Researcher: The target is a DUF2384 domain-containing protein from Agrococcus: MPQETAGSSQHVDPAPLSSAIGEFWPLAQTAVRLESSETELLKLVASGSVLSVVTADEQLLFPAFQFDERRVLPDLVPVLETLMPASDGWQVTQWLMTPSRQLGGRTPLETSRKGDAKFLRRLSSLAKDQAKTWARTTESR

The starting nanobody, numbered sequentially along its chain, is: QVQLQESGGGLVQPGGSLRLSCAASGTTRRIRYAGWYRQAPGKERELVASIIGSDTTVYAESVEGRFTISRDNVKNTLYLQMNSLKPEDTAMYYCRDLRTGSWGQGTQVTVSS

A model of the two together, with the target as the first chain:
Amino acid sequence: MPQETAGSSQHVDPAPLSSAIGEFWPLAQTAVRLESSETELLKLVASGSVLSVVTADEQLLFPAFQFDERRVLPDLVPVLETLMPASDGWQVTQWLMTPSRQLGGRTPLETSRKGDAKFLRRLSSLAKDQAKTWARTTESR
Amino acid sequence: QVQLQESGGGLVQPGGSLRLSCAASGTTRRIRYAGWYRQAPGKERELVASIIGSDTTVYAESVEGRFTISRDNVKNTLYLQMNSLKPEDTAMYYCRDLRTGSWGQGTQVTVSS
């Protein structure tokens, strides 16, 4: 571990988030970063207004990519509220990270960060279609 | 695959009580992340109460103080005790396992004089 260190420090730019595409935060850490209580964050989990996953060993974790400063990305919230009732957090995470031709080759996550109004409307439509597909599959299983 | 079966709904007068049950089958894992949701005709499905992790409970403002969520780990069953029922509580009530995203088929609660 160079010290430099360093941290990883070597990765000058930019981004803590570059290392964090797979980064997941536990409940207490997430609540602190959002300047919220754990109870309030859990209300968002239950309503589907924040993306969370449950690991095989039953830990509740929050993908860090959804956050900007002290909040869930505003244009992502409606997408989550559409998708989470129809699926689980792992499947939603995978969907958010998958490029789409209807989004100009960008992922839904990228679109929710910087998409213009046209692409945000397409994103909403794609999310609704996906939720219908997932709800149909879940019902038949 | 987790299968969830709700029961305990019915017709009740305002001010009455009902206890809903949600039995989980198809798994040996305890239900640790679960909740009750409801959908009235013409409305979106909404959170009623959730139990997350060991003992953290979350309630919608409209039901706090009147409803109590609980869990029986031996029976792997989630409960919703509903007291002081109001006509506004009339809805189809659904149980959900938050880990898998699975929904039950629902049980109807009708509060009418």

Modeller: All the structures and binding effects here are predicted by computation, not measured.

Researcher: The first edit is Y33W, in the binder's CDR1. Y33 packs against the target's V54, E58 and L60 and hydrogen-bonds to the E58 backbone. Is the variant predicted to bind less well than the starting design?

Modeller: Yes, less well, so the start remains our baseline. Tryptophan still meets V54 and L60 but loses E58, and the binder's V58 slips off target L42. The larger ring probably cannot reproduce tyrosine's hydrogen bond.

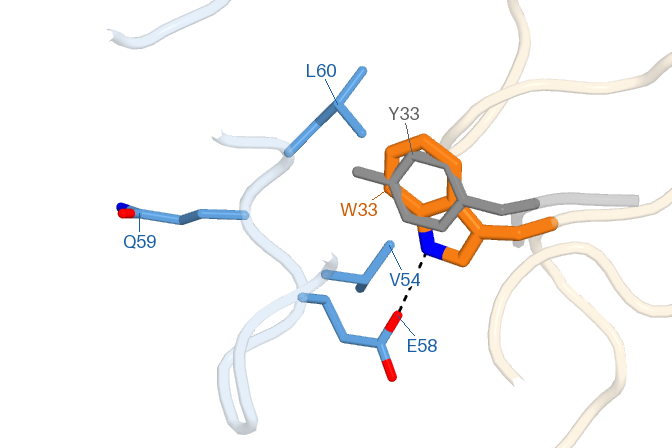
Y33W near target V54, E58, Q59 and L60, with the old side chain gray, the new one orange and target residues blue. Throughout, dashed lines are the polar contacts of just the one model drawn; the discussion ignores those that don't recur across predictions.

Researcher: In CDR3, T100 only grazes target D88. Does T100S enhance predicted binding?

Modeller: Yes, it does, and T100S joins the baseline. Serine keeps the hydroxyl and sheds a methyl group, but it grazes D88 just as threonine does, so the contacts don't explain the gain.

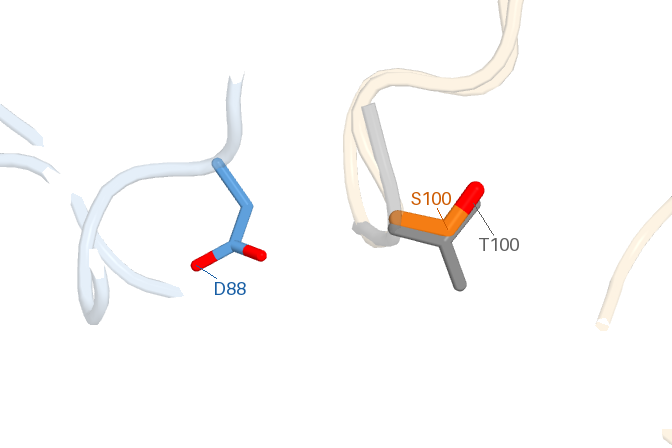
T100S beside target D88.

Researcher: Next door, R99 lies against target V54 and forms a salt bridge with E58. Does R99H do anything to binding?

Modeller: Yes, it is predicted to weaken it greatly, so R99 stays. Histidine keeps the V54 contact but loses the bridge, while the binder's R29 settles against E58. Being shorter and mostly uncharged, histidine is probably a poor partner for that glutamate.

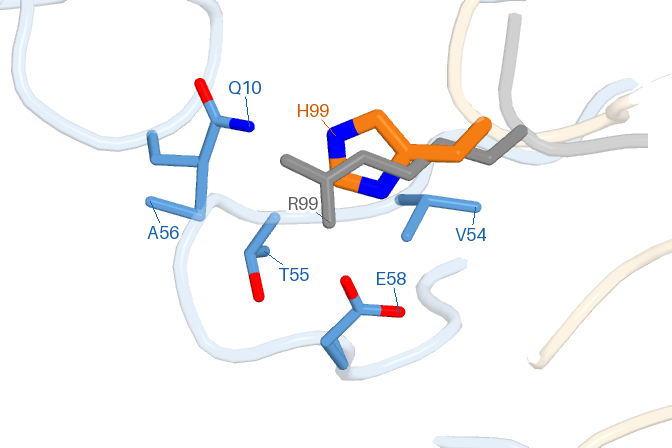
R99H with target V54, T55, A56 and E58.

Researcher: Take I52L/R96S. I52, in CDR2, rests on target L42. R96, in CDR3, packs against target P85 and hydrogen-bonds to the backbone of M84, P85 and S87. Does this design bind less well than the baseline?

Modeller: Yes, far less well in the prediction, and neither edit is kept. No reliable binding arrangement emerges. Serine is probably too short to replace arginine's backbone bonds, though the leucine could also contribute.

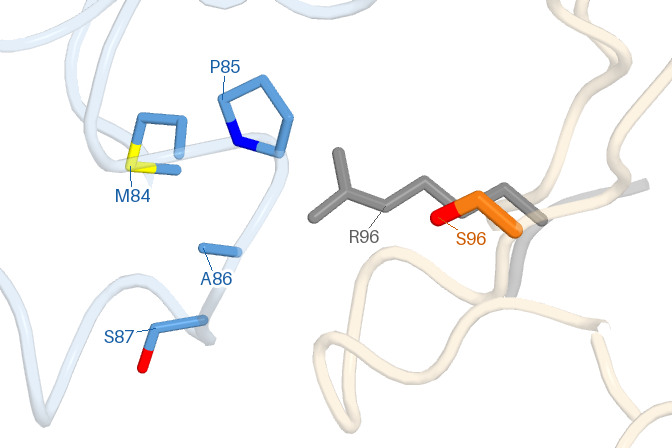
R96S, from I52L/R96S, by target M84, P85, A86 and S87.

Researcher: What about R32K/T56G? R32, in CDR1, leans on target E58, and T56, in CDR2, on target L42. Does the pair enhance binding?

Modeller: Yes, predicted binding improves, and both edits enter the baseline. K32 only brushes E58 and G56 makes no lasting contact, but the binder's D55 now packs against target L27. Glycine may let CDR2 settle differently, although the edits' effects can't be separated.

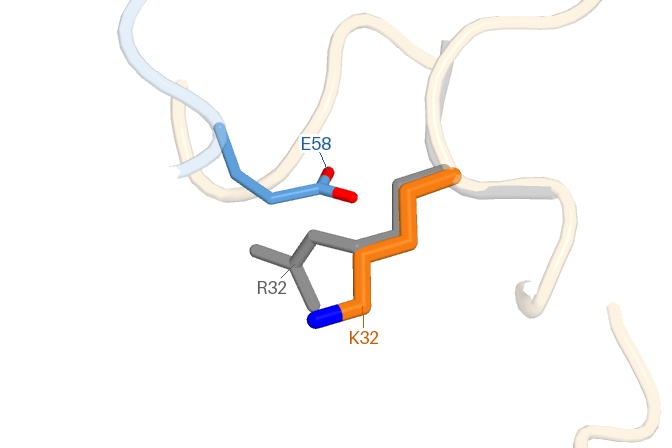
R32K, from R32K/T56G, beside target E58.

Researcher: Now I52L/G101Y. I52 sits on target L42, while G101, in CDR3, skims target P85 and S87. Does that do anything to binding?

Modeller: Yes, it sharply weakens predicted binding, so the baseline stands. The model cannot place this binder with confidence. A tyrosine ring may crowd the space beside glycine, or leucine may fit L42 poorly.

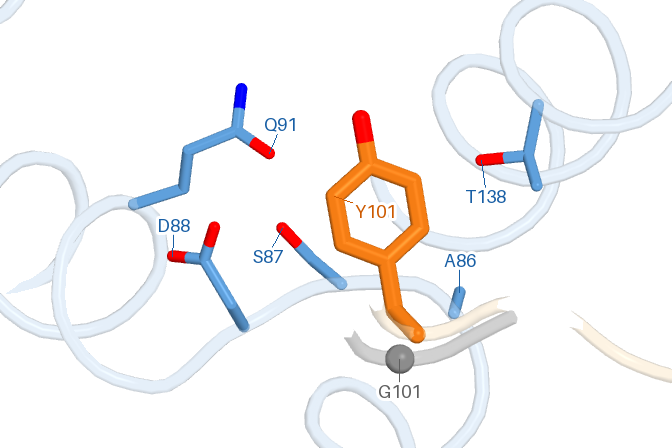
G101Y, from I52L/G101Y, near target A86, S87, D88 and T138.

Researcher: I52L/G101H changes the same positions, by target L42 and by P85 and S87. Is it expected to bind less well than the baseline?

Modeller: Yes, far less well, and it is set aside. Yet L52 keeps the L42 contact, and H101 packs against target A86 and S87 and hydrogen-bonds to T138. Those contacts don't explain the loss. I52L appears in three poor designs but never alone, so it is only a suspect.

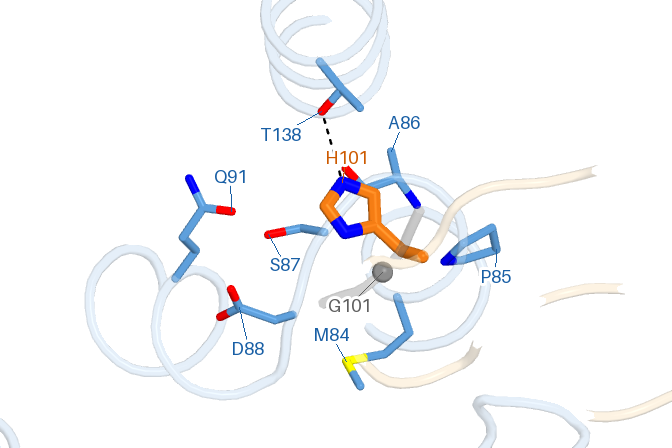
G101H, from I52L/G101H, with target P85, A86, S87 and T138.

Researcher: R96K keeps the positive charge where arginine covers target P85 and bonds to the backbone of M84, P85 and S87. Does it enhance binding?

Modeller: No, it reduces predicted binding, so R96 stays. Lysine retains the P85 packing and the M84 bond but loses the bonds to P85 and S87. Charge alone seems insufficient: arginine's broad guanidinium group can span backbone carbonyls that lysine's amine cannot reach together.

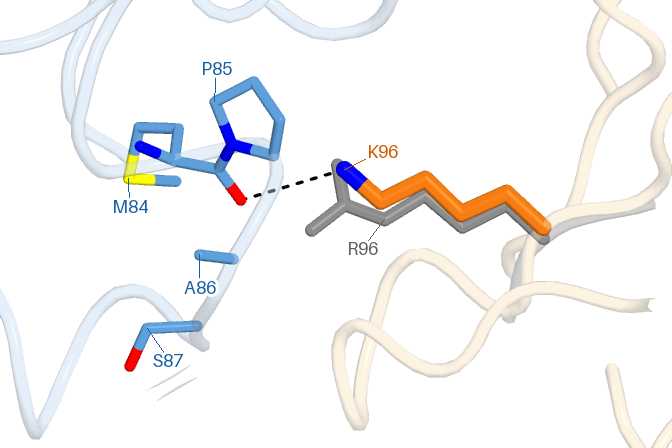
R96K against target M84, P85, A86 and S87.

Researcher: Consider Y33M/V58S. Y33 contacts target V54, L60 and the E58 backbone. The binder's V58, in CDR2, nestles against target L42 and K43. Does binding change?

Modeller: Yes, it is computed to be much weaker, and both edits are dropped. There is no dependable pose to inspect. Methionine lacks tyrosine's hydroxyl and serine lacks valine's nonpolar surface, so either could be responsible.

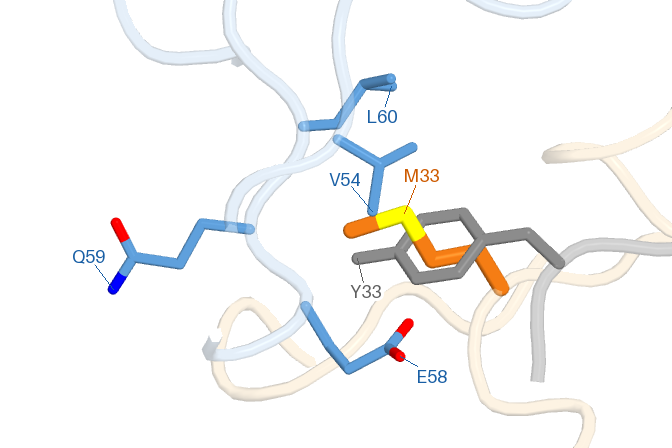
Y33M, from Y33M/V58S, near target V54, E58, Q59 and L60.

Researcher: V58W puts a large ring where the binder's valine meets target L42 and K43. Does it bind less well than the baseline?

Modeller: Yes, far less well by prediction, so valine stays. The binder's placement becomes uncertain. This edit is made alone, which suggests that the spot against the target helix has too little room for tryptophan.

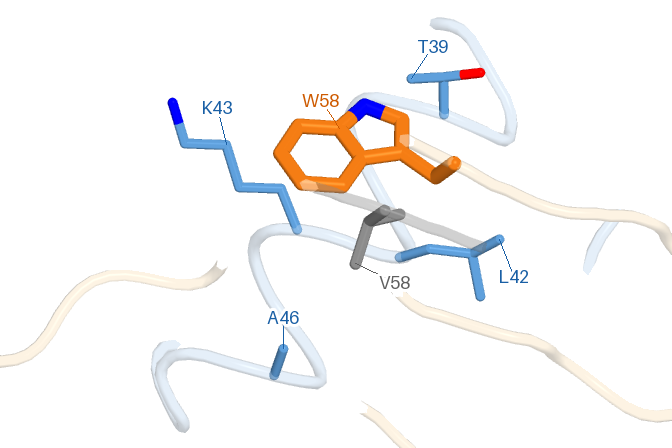
V58W beside target T39, L42, K43 and A46.

Researcher: Then V58A/R99H. The binder's V58 touches target L42 and K43. R99 packs against target V54, bonds to the T55 backbone and pairs with E58. Does this enhance binding?

Modeller: No, predicted binding falls steeply, and the baseline holds. No convincing complex forms in the model. R99H is already very costly alone, so this says little about alanine at 58.

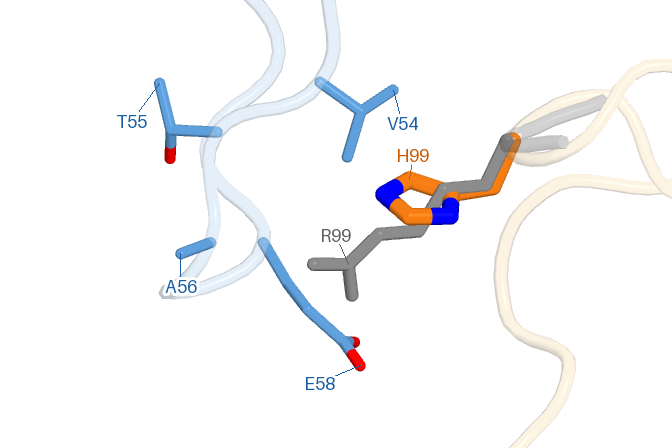
R99H, from V58A/R99H, with target V54, T55, A56 and E58.

Researcher: In R29E/S100N, both old residues make only light contact: R29, in CDR1, with target E58, and S100 with target D88. Does the pair do anything to binding?

Modeller: Yes, it weakens modelled binding greatly, and neither edit carries forward. E29 has no consistent partner, while N100 still grazes D88. Turning a positive charge negative near E58 may be unfavorable, but the asparagine can't be cleared.

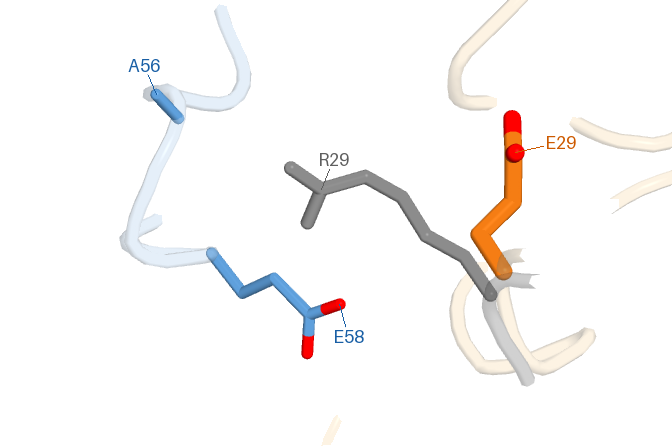
R29E, from R29E/S100N, near target A56 and E58.

Researcher: R29Y/I52F brings in aromatic rings where R29 brushes target E58 and I52 rests on target L42. Does it bind less well than the baseline?

Modeller: No, it is predicted to bind far better, and both edits join the baseline. Y29 still only brushes E58, whereas F52 covers target L42, V45 and A46. Phenylalanine plausibly fills out this nonpolar helix face, though neither edit appears alone to confirm its share.

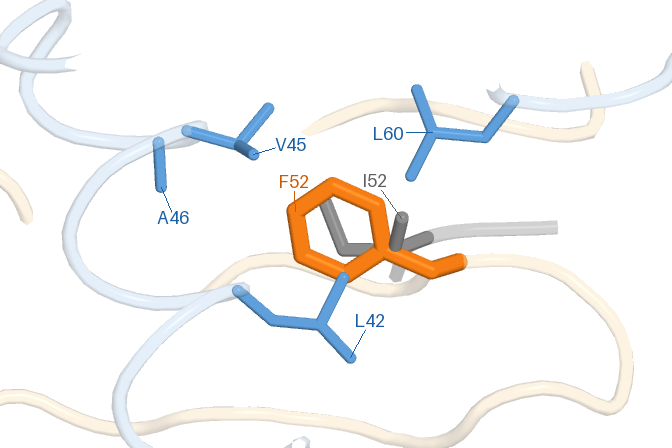
I52F, from R29Y/I52F, with target L42, V45, A46 and L60.

Researcher: The binder's D55, in CDR2, lies against target L27. Does D55V enhance binding?

Modeller: No, predicted binding is about the same, so D55 stays. Valine touches L27 and L42 only lightly. The binder's F52 loses target A46, and its Q1 loses target R141. A nonpolar side chain seems to offer no net benefit here.

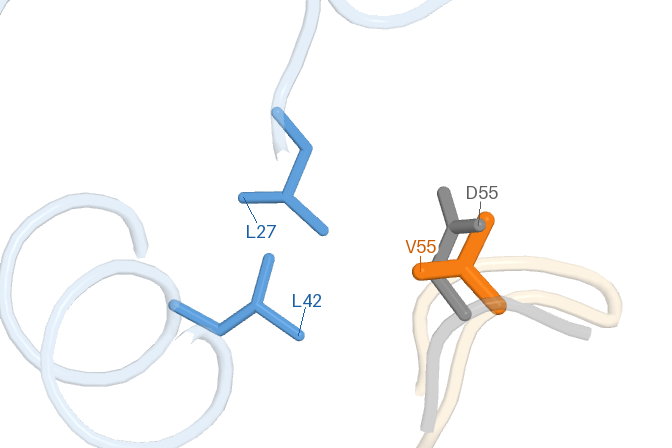
D55V near target L27 and L42.

Researcher: D55E lengthens that same side chain against target L27. Does it do anything to binding?

Modeller: Not really, it's roughly neutral in the prediction, and the baseline is unchanged. Glutamate keeps the L27 contact but comes near the like charge of target E38. Together with the valine result, this suggests a tolerant position.

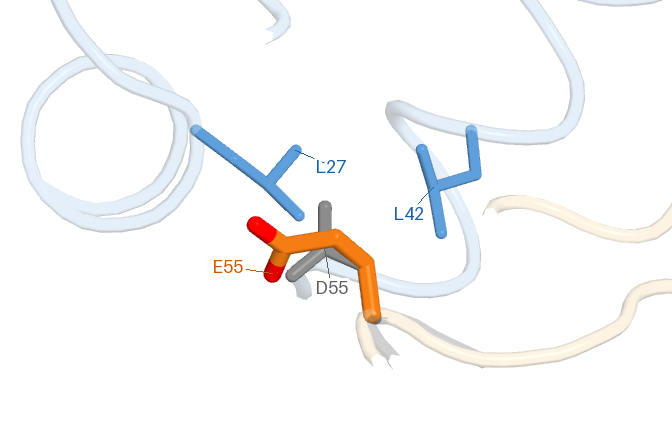
D55E near target L27 and L42.

Researcher: Y33D/R96Y replaces the tyrosine on target V54, L60 and the E58 backbone, and the arginine bonded to the backbone of target M84, P85 and S87. Does it bind less well than the baseline?

Modeller: Yes, far less well as modelled, so both are discarded. The binder adopts a different pose, with D33 against target W90 and near the like-charged D88, and Y96 against target L17. Removing both sets of backbone bonds probably leaves too little to hold the original orientation.

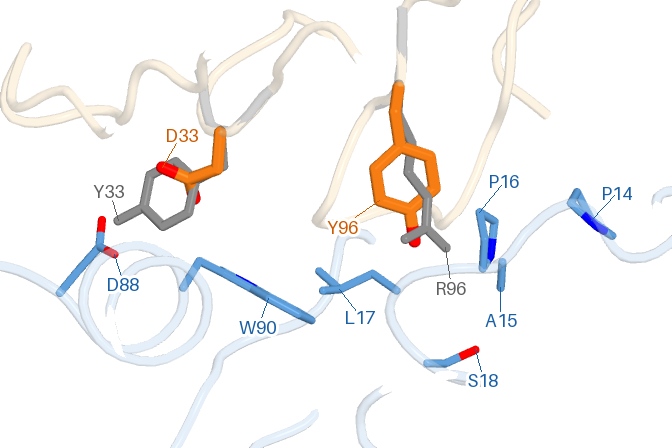
Y33D/R96Y near target L17, D88 and W90, with the old binder laid onto the new pose.

Researcher: Y33V puts a small branched side chain where tyrosine meets target V54, L60 and the E58 backbone. Does it enhance binding?

Modeller: No, it greatly reduces predicted binding, and Y33 stays. Valine reaches V54 but loses L60 and the hydrogen bond, and a new contact between the binder's R99 and target A56 doesn't compensate. As with tryptophan, nonpolar character alone appears insufficient.

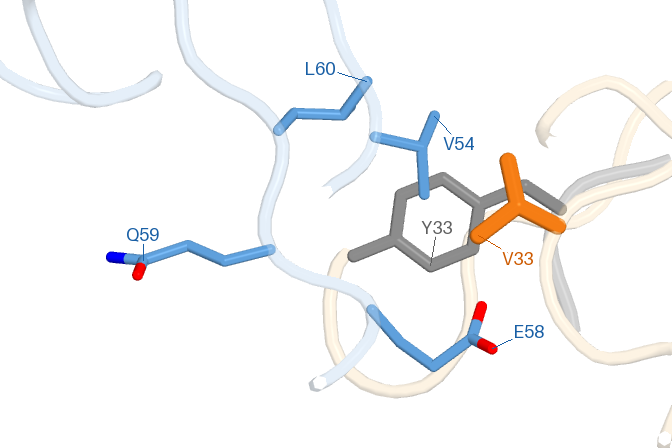
Y33V with target V54, E58, Q59 and L60.

Researcher: Which design is best overall?

Modeller: It is R29Y/R32K/I52F/T56G/T100S, predicted to bind far better than the start, with a confidently modelled interface: QVQLQESGGGLVQPGGSLRLSCAASGTTYRIKYAGWYRQAPGKERELVASIFGSDGTVYAESVEGRFTISRDNVKNTLYLQMNSLKPEDTAMYYCRDLRSGSWGQGTQVTVSS

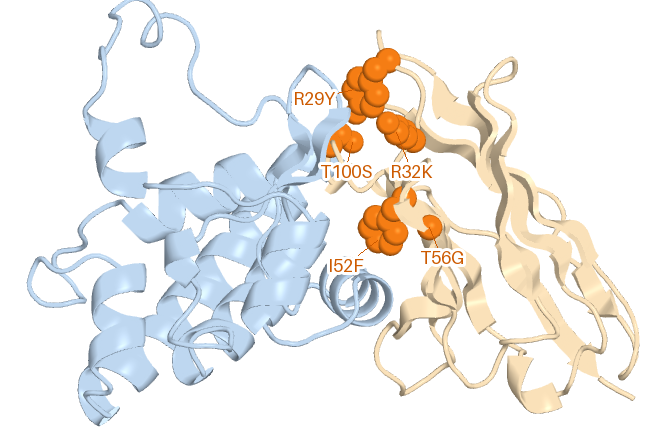
The final complex, with the target pale blue, the binder pale orange and side chains that differ from the start as orange spheres.

Researcher: What does this target want from a binder?

Modeller: The predictions favor keeping three binder residues. Y33 combines ring packing on target V54 and L60 with a bond to the E58 backbone. R96 bonds to the backbone of target M84, P85 and S87, which lysine only partly manages. R99 supplies a long, positive partner for target E58, joined by K32 in the final model.

Against the target helix from L42 to A46, they favor nonpolar side chains of the right size: a compact valine at binder position 58, and phenylalanine at 52, which arrives together with Y29. The framework supports this throughout, with binder Y37 and L47 at target A46 and W103 at P85. Serine is favored over threonine at 100, glycine at 56 does well alongside K32, and 55 tolerates aspartate, glutamate or valine.

They argue against replacing Y33, R96 or R99, and against tryptophan at 58. Leucine at 52, rings at 101, glutamate at 29 and asparagine at 100 also merit caution, though each fares badly only in combination with another edit.